Engineer: What surface does the binder cover on this target, a PE domain-containing protein from Nocardia?

The target sequence is: MAQKVTIDYGQADIAAFKQGALSGHIKFDPDVVDDMVRVYDDLIDGLQKEIKSIEKITNVNNFGGFPSTQQLAEGFGRKADEYATVLKQFVVGATQLQEAYLIAGGKIKDAEAKNAQLIRIAGEGNPAQ

The starting design, a 68-residue minibinder, is: MSKAKIEIAKRLFLAMEEEFRKVMEGWFESKYDDSDEEIEAYEASAERIVRLMRKRLRRLIEIFEKRQ

Modelled complex:
Amino acid sequence: MAQKVTIDYGQADIAAFKQGALSGHIKFDPDVVDDMVRVYDDLIDGLQKEIKSIEKITNVNNFGGFPSTQQLAEGFGRKADEYATVLKQFVVGATQLQEAYLIAGGKIKDAEAKNAQLIRIAGEGNPAQ
Amino acid sequence: MSKAKIEIAKRLFLAMEEEFRKVMEGWFESKYDDSDEEIEAYEASAERIVRLMRKRLRRLIEIFEKRQ
């Protein structure tokens, strides 16, 4: 029984920013956009490293194979899975910001690539609407 | 480069950081039968992320200051 933790990572503010970029009301210099995308790349990398570290904890809990060990690992793995799910939602938020900055910088093809990346991430993390 | 644009960029970043801190505060208040080692690992992970966010905020500010 999968229990998903859905958090508020700032979706409303991000959506408003994206709409401003799409409408042309918010514009950034392309060079600034590249630097901002990199700021969020570094954040995403750090979040992903923590997700990977937590997933190792979950996998270690499958060691042993005894019923009592599995019962203990099940409790331990649930909290680790919830933490990783929280972090993945922040990855989604940071990626959404990168897409919006690219739009605001007129980098439409790069924004399309970022949106494709977002769809792949969202298929794993299923963010709140 | 206008001040309005740096304030937009700062506000978006700070909002995400504040949401992270709020979520982690609530998350650490939840109680499973966690060992001290698990609690320390989660705390260390959250601290690394917060420290990274602070470092990225400084970089964000530098981006706009260099272009003023």

Analyst: Its two helices cover a mostly helical surface. The target offers a hydrophobic stretch, including Phe17, Leu43, Tyr83, Leu87 and Phe90, bordered by charged residues such as Asp35, Glu50 and Lys79. Every structure and binding effect here comes from computation, with none measured.

Engineer: Each mutant is compared with the working design, initially the starting one. What does W27D+R56V do?

Analyst: It scores about level. Binder Trp27 lies against target Lys79 and Tyr83, whereas Asp27 finds no lasting partner. Val56 still touches target Val39 but loses arginine's salt bridge to Asp42. Neither change is kept.

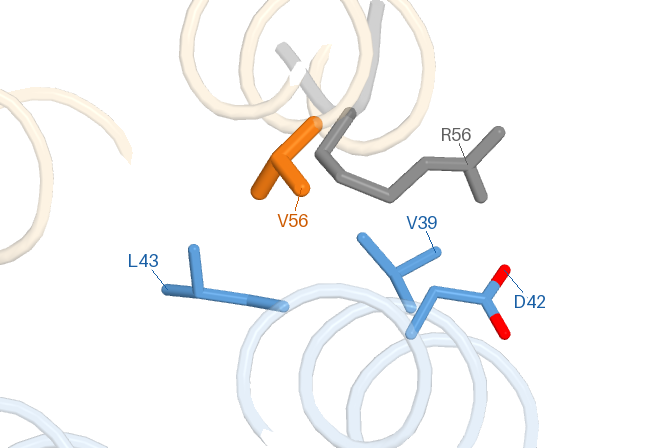
R56V near target Val39, Asp42 and Leu43, with the old side chain gray, the new one orange and target residues blue. These views use one predicted model apiece and draw its polar contacts as dashes; the text follows the consensus of the predictions, so the two can differ.

Engineer: And K5Q+R67H?

Analyst: The predicted effect is neutral, so the working design stands. Binder Gln5 loses a hydrogen bond to the backbone of target Lys27 but rests against Ile26 and Phe28. His67 retains target Val32 without the Asp35 salt bridge. Those polar links appear dispensable here.

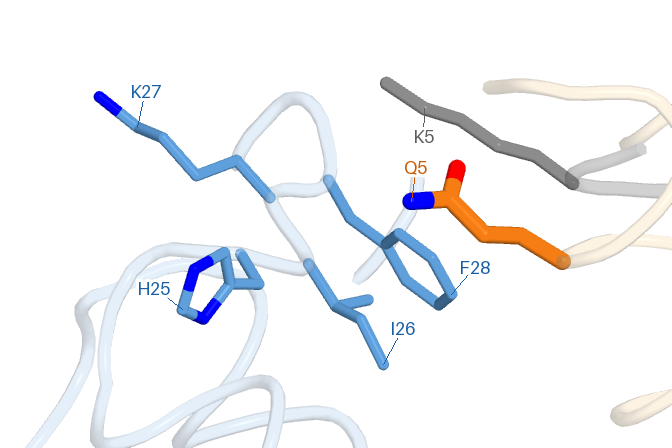
K5Q beside target His25, Ile26, Lys27 and Phe28.

Engineer: How does F13W+I49A fare?

Analyst: It scores far below the working design. Binder Ile49 fits against target Leu47, Glu50 and Leu87, while alanine only grazes Leu47 and Tyr83. Trp13 reaches target Leu43 as well as Tyr40, and the binder shifts. Lost hydrophobic filling or added bulk could be responsible.

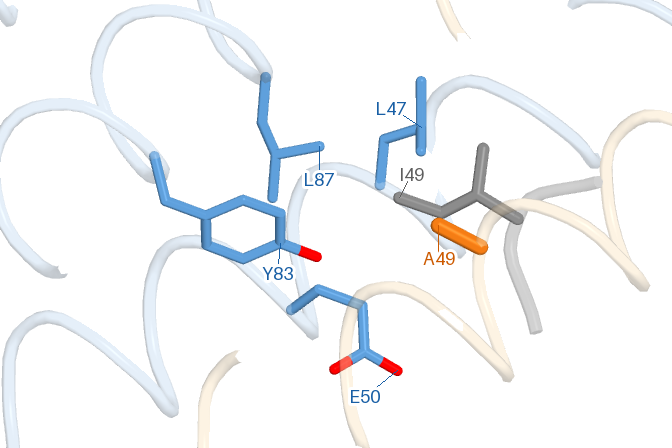
I49A with target Leu47, Glu50, Tyr83 and Leu87.

Engineer: What about I8Y+S45N?

Analyst: This mutant is far inferior by the score. Originally, binder Ile8 touches target Phe17, and binder Ser45 hydrogen-bonds to target Glu50 and Tyr83. The mutant cannot be placed reliably on the target, so there are no new contacts to explain the drop.

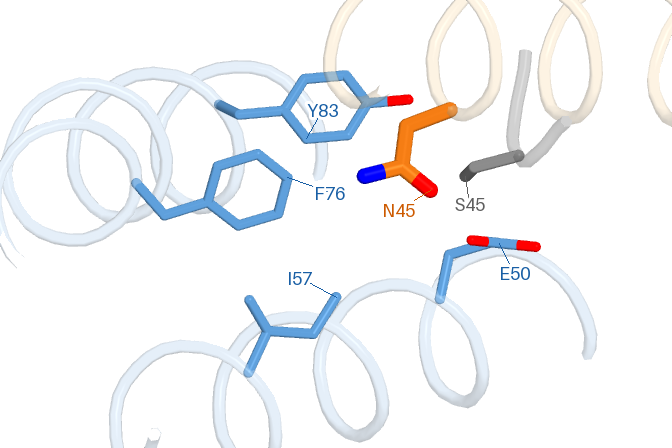
S45N with target Glu50, Ile57, Phe76 and Tyr83.

Engineer: What happens with W27L+A41Q?

Analyst: It scores above the working design and replaces it. Binder Leu27 keeps target Tyr83 and trades Lys79 for Glu82, while Gln41 reaches target Ile57, where alanine had no stable contact. Elsewhere, binder Glu19 gains a hydrogen bond to the backbone of target Asp8. Either change could supply the benefit.

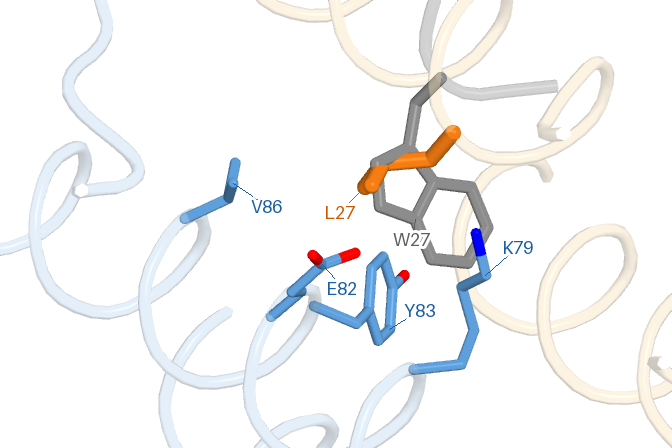
W27L beside target Lys79, Glu82, Tyr83 and Val86.

Engineer: From there, what does F13Q+M16F do?

Analyst: The predicted effect is strongly negative. Binder Gln13 hydrogen-bonds to target Tyr40 in place of phenylalanine's packing. Phe16 keeps methionine's contacts with target Phe90, Gly93 and Ala94, adding Tyr9, Leu43 and Leu97. Putting a polar amide in a hydrophobic spot may be the cost, though that change is not isolated.

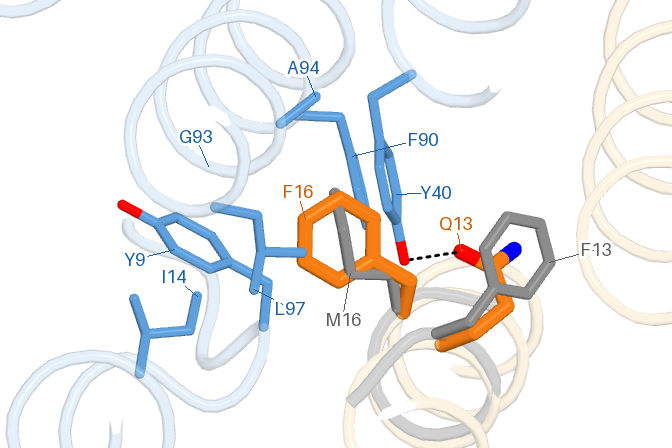
F13Q+M16F among target Tyr9, Ile14, Tyr40, Phe90, Gly93, Ala94 and Leu97.

Engineer: And Y32N+A46W?

Analyst: It scores far below the working design. Binder Asn32 meets target Lys79, which tyrosine only brushed. Trp46 keeps the backbone hydrogen bond to target Tyr83 and presses on Tyr83 and Leu87. Distant binder Lys5 changes partners, suggesting that tryptophan's bulk may disturb how the helices sit.

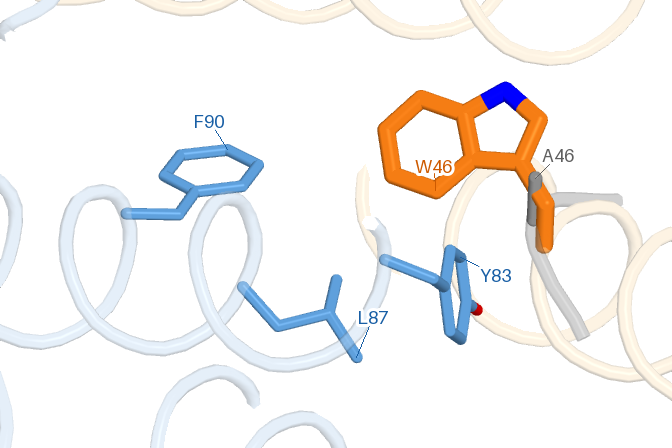
A46W against target Tyr83, Leu87 and Phe90.

Engineer: How about I8L+Y42L?

Analyst: The predicted effect is positive, and both changes join the working design. Binder Leu8 keeps target Phe17 and adds Ile26. Leu42 preserves tyrosine's packing against target Ile54, Lys79, Ala80 and Tyr83, without its hydrogen bond to the Ala80 backbone. Leucine's shape may fit either site better, but the credit cannot be divided.

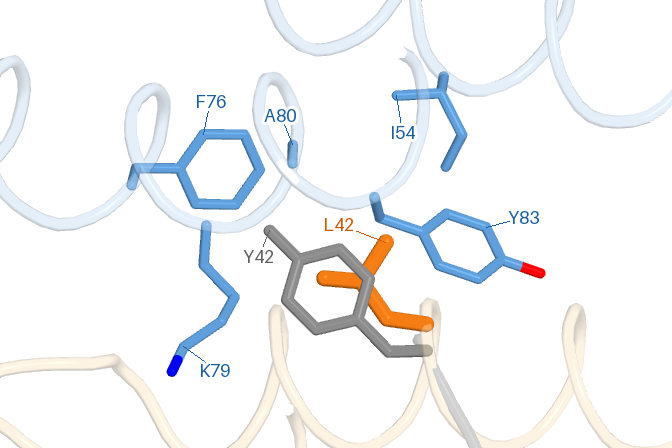
Y42L among target Ile54, Phe76, Lys79, Ala80 and Tyr83.

Engineer: What comes of R11P+F28Y?

Analyst: By the score it is far inferior. Binder Pro11 touches target Asp13, where arginine now has no lasting contact, and Tyr28 loses phenylalanine's faint touch on target Tyr83. Proline lacks the backbone hydrogen a helix needs, so distortion is plausible, especially as neighbouring binder Leu12 leaves target Asp13 and Phe17.

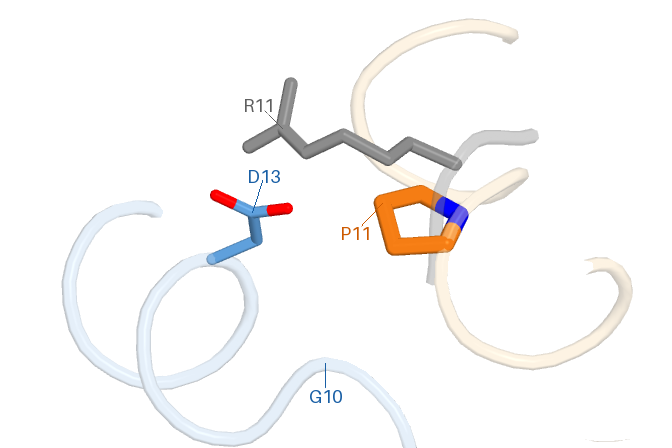
R11P near target Gly10 and Asp13, with the old binder laid onto the new pose.

Engineer: And R54E+I63V?

Analyst: The score is essentially unchanged, and neither change is kept. Binder position 54 has no regular target partner with either charge, and Val63 rests against target Asp35 as isoleucine does.

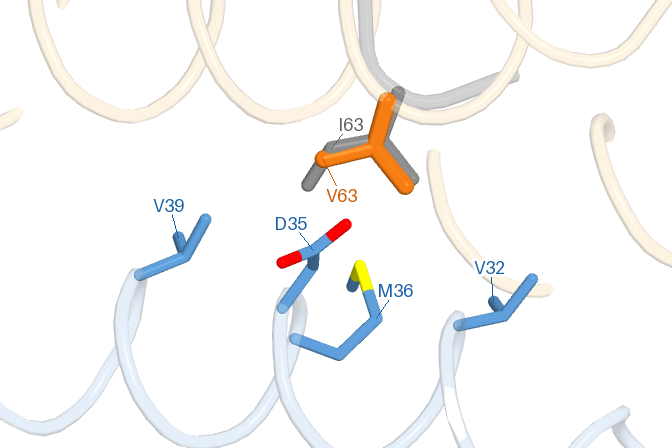
I63V beside target Val32, Asp35, Met36 and Val39.

Engineer: What does K5Y+L27E give?

Analyst: A large negative predicted effect. Binder Tyr5 keeps target Phe28 and exchanges the Lys27 hydrogen bond for contacts with Met36 and Tyr101. Binder Glu27 loses leucine's hold on target Lys79, Glu82 and Tyr83, and the binder moves. Aspartate at 27 was tolerated in an earlier background, so negative charge alone is a doubtful explanation.

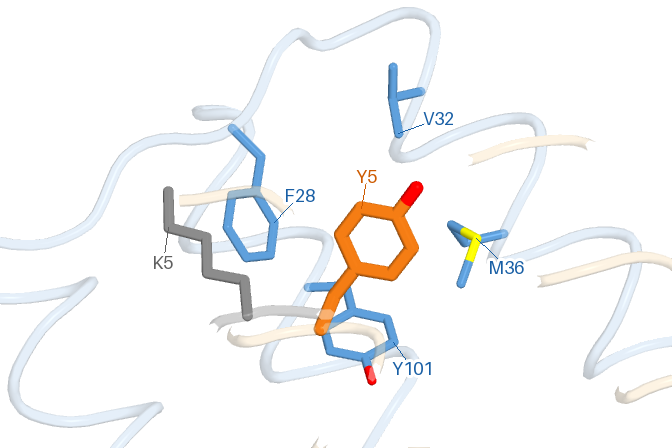
K5Y near target Phe28, Val32, Met36 and Tyr101, with the old binder overlaid on the new pose.

Engineer: How does M16F+V23T compare?

Analyst: It scores about the same and is not adopted. Binder Phe16 again extends to target Tyr9, Leu43 and Leu97, while Thr23 keeps target Val86 but loses Ile7. Since phenylalanine is tolerated here, F13Q becomes the likelier cause of the drop with F13Q+M16F.

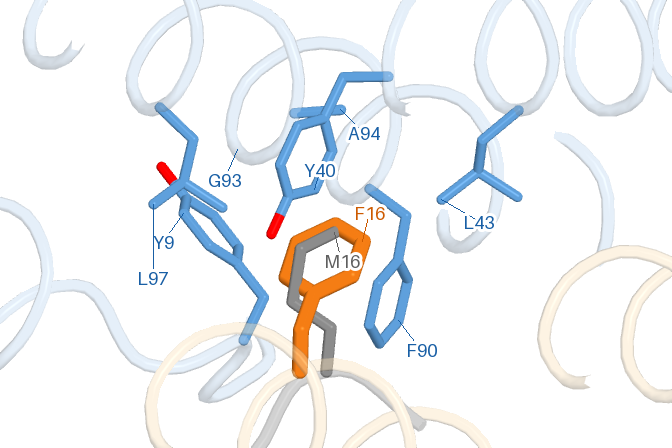
M16F among target Tyr9, Tyr40, Leu43, Phe90, Gly93, Ala94 and Leu97.

Engineer: And M16K+D34Q?

Analyst: This mutant scores far below the working design. Binder Lys16 retains only target Phe90, losing Gly93 and Ala94. Gln34 gives up aspartate's salt bridge to target Lys79 and merely skims Gly75. Burying a charge and removing an ion pair could both be costly.

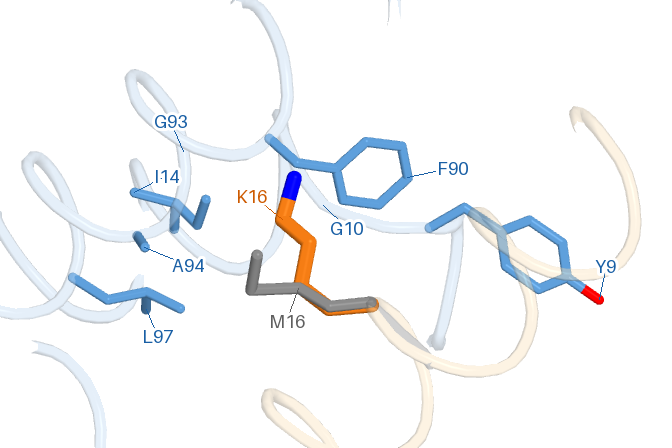
M16K among target Tyr9, Gly10, Ile14, Phe90, Gly93, Ala94 and Leu97.

Engineer: What about K5Q+I39W?

Analyst: It is inferior by the score. Binder Gln5 keeps target Phe28 but loses the Lys27 hydrogen bond, and Trp39 touches target Lys79 as isoleucine does. Binder Leu8 also leaves target Ile26. K5Q was tolerated earlier, which points tentatively to tryptophan, although the background differs.

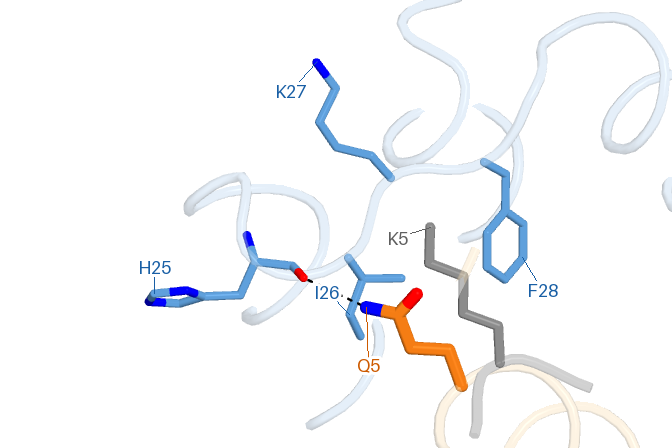
K5Q with target His25, Ile26, Lys27 and Phe28.

Engineer: What happens with F20M+I63R?

Analyst: The predicted effect is strongly negative. Binder Phe20 spans target Leu87 and Phe90, whereas methionine reaches only Phe90, and nearby binder Val23 and Met24 lose contacts too. Arg63 turns packing against target Asp35 into a salt bridge. A rim ion pair apparently cannot offset loosened central packing, though neither change is isolated.

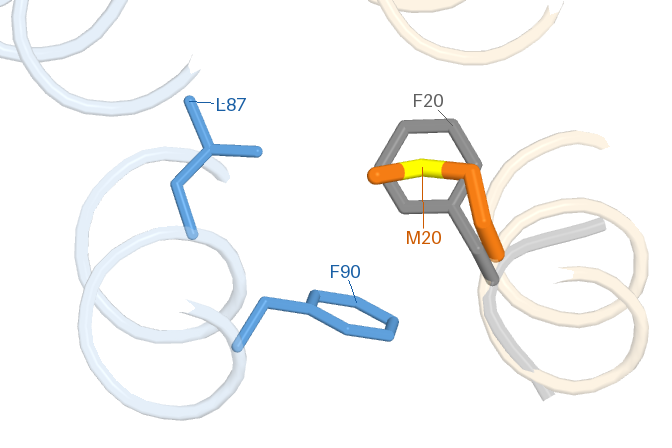
F20M against target Leu87 and Phe90.

Engineer: And M16F+S45R?

Analyst: It scores level with the working design, which stays. Binder Phe16 broadens its contacts around target Phe90 as before. Arg45 replaces serine's hydrogen bonds to target Glu50 and Tyr83 with a Glu50 salt bridge and a Ser53 hydrogen bond, also touching Ile54. The additions bring no net predicted gain.

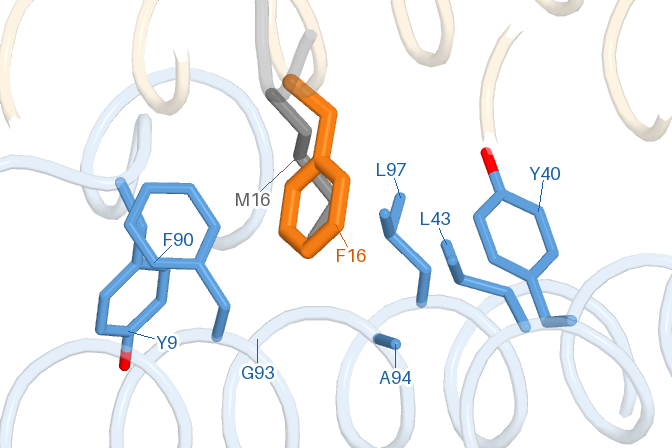
M16F with target Tyr9, Tyr40, Leu43, Phe90, Gly93, Ala94 and Leu97.

Engineer: How does A9V+R56T do?

Analyst: The predicted effect is neutral, so it is set aside. Binder Val9 settles against target Phe28, Met36 and Tyr101, a patch alanine hardly reaches. Thr56 keeps target Val39 but loses the Asp42 salt bridge. The effects may cancel, or both may be small.

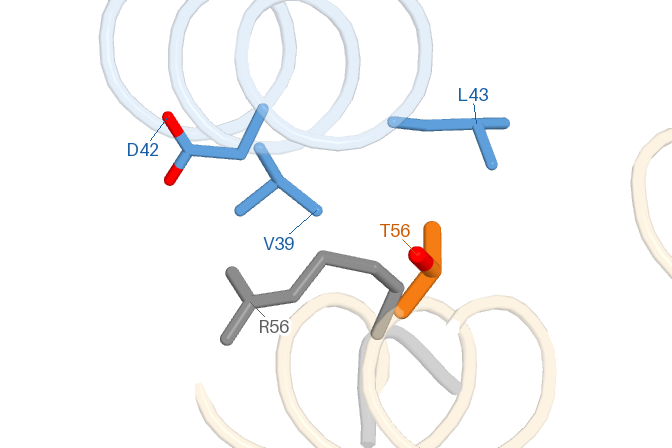
R56T beside target Val39, Asp42 and Leu43.

Engineer: What about M16Y+R56T?

Analyst: It is neither superior nor inferior by the score, and is not kept. Binder Tyr16 retains methionine's partners, adding target Leu43 and a hydrogen bond to the Phe90 backbone. Thr56 again holds only target Val39. Position 16 seems to have room for an aromatic ring.

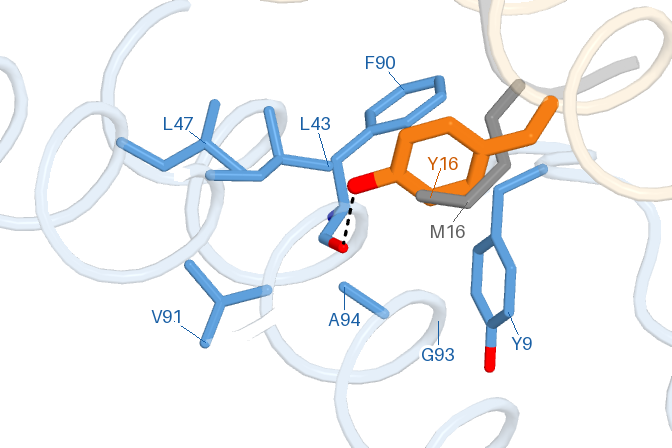
M16Y among target Tyr9, Leu43, Leu47, Phe90, Val91, Gly93 and Ala94.

Engineer: Which design is best overall?

Analyst: The one carrying I8L+W27L+A41Q+Y42L. It scores above the start and its predicted interface is confident, although binder Gln41 no longer shows a persistent target contact.

Its sequence is: MSKAKIELAKRLFLAMEEEFRKVMEGLFESKYDDSDEEIEQLEASAERIVRLMRKRLRRLIEIFEKRQ

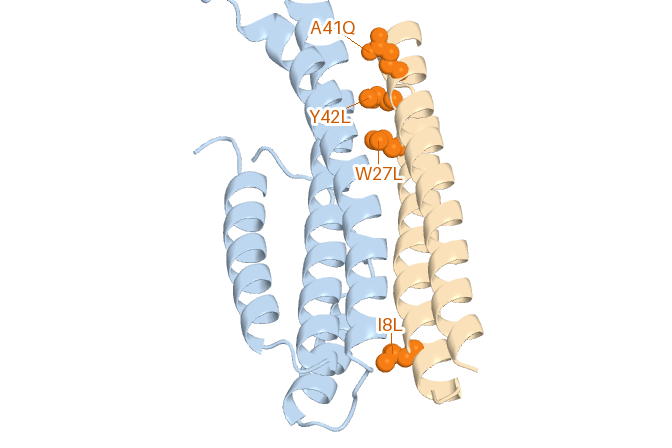
The whole final complex, with the target pale blue, the binder pale orange and side chains that differ from the start as orange spheres.

Engineer: So what does this target want from a binder?

Analyst: The predictions favor a continuous, closely fitted hydrophobic face, though paired changes make single-position rules inferences. On the binder's first helix, that means Leu8 and Leu12 against target Phe17, Phe13 against target Tyr40, methionine or an aromatic at 16 beside target Phe90, and Phe20 across target Leu87 and Phe90. Around target Tyr83, they favor leucines at binder positions 27 and 42 and a small residue at 46, with binder Ile49 filling the space by target Leu47.

At the rim, the favored design pairs binder Asp34 with target Lys79, and binder Ser45 and Arg48 with target Glu50. Arginine is also tolerated at 45, and the salt bridge from 56 appears optional.

The predictions argue against polar or charged replacements like Gln13 and Lys16, reduced packing at 20 or 49, proline within a helix, and probably bulky aromatics at 5, 8, 39 or 46. They favor preserving the fit of both helices over simply adding contacts.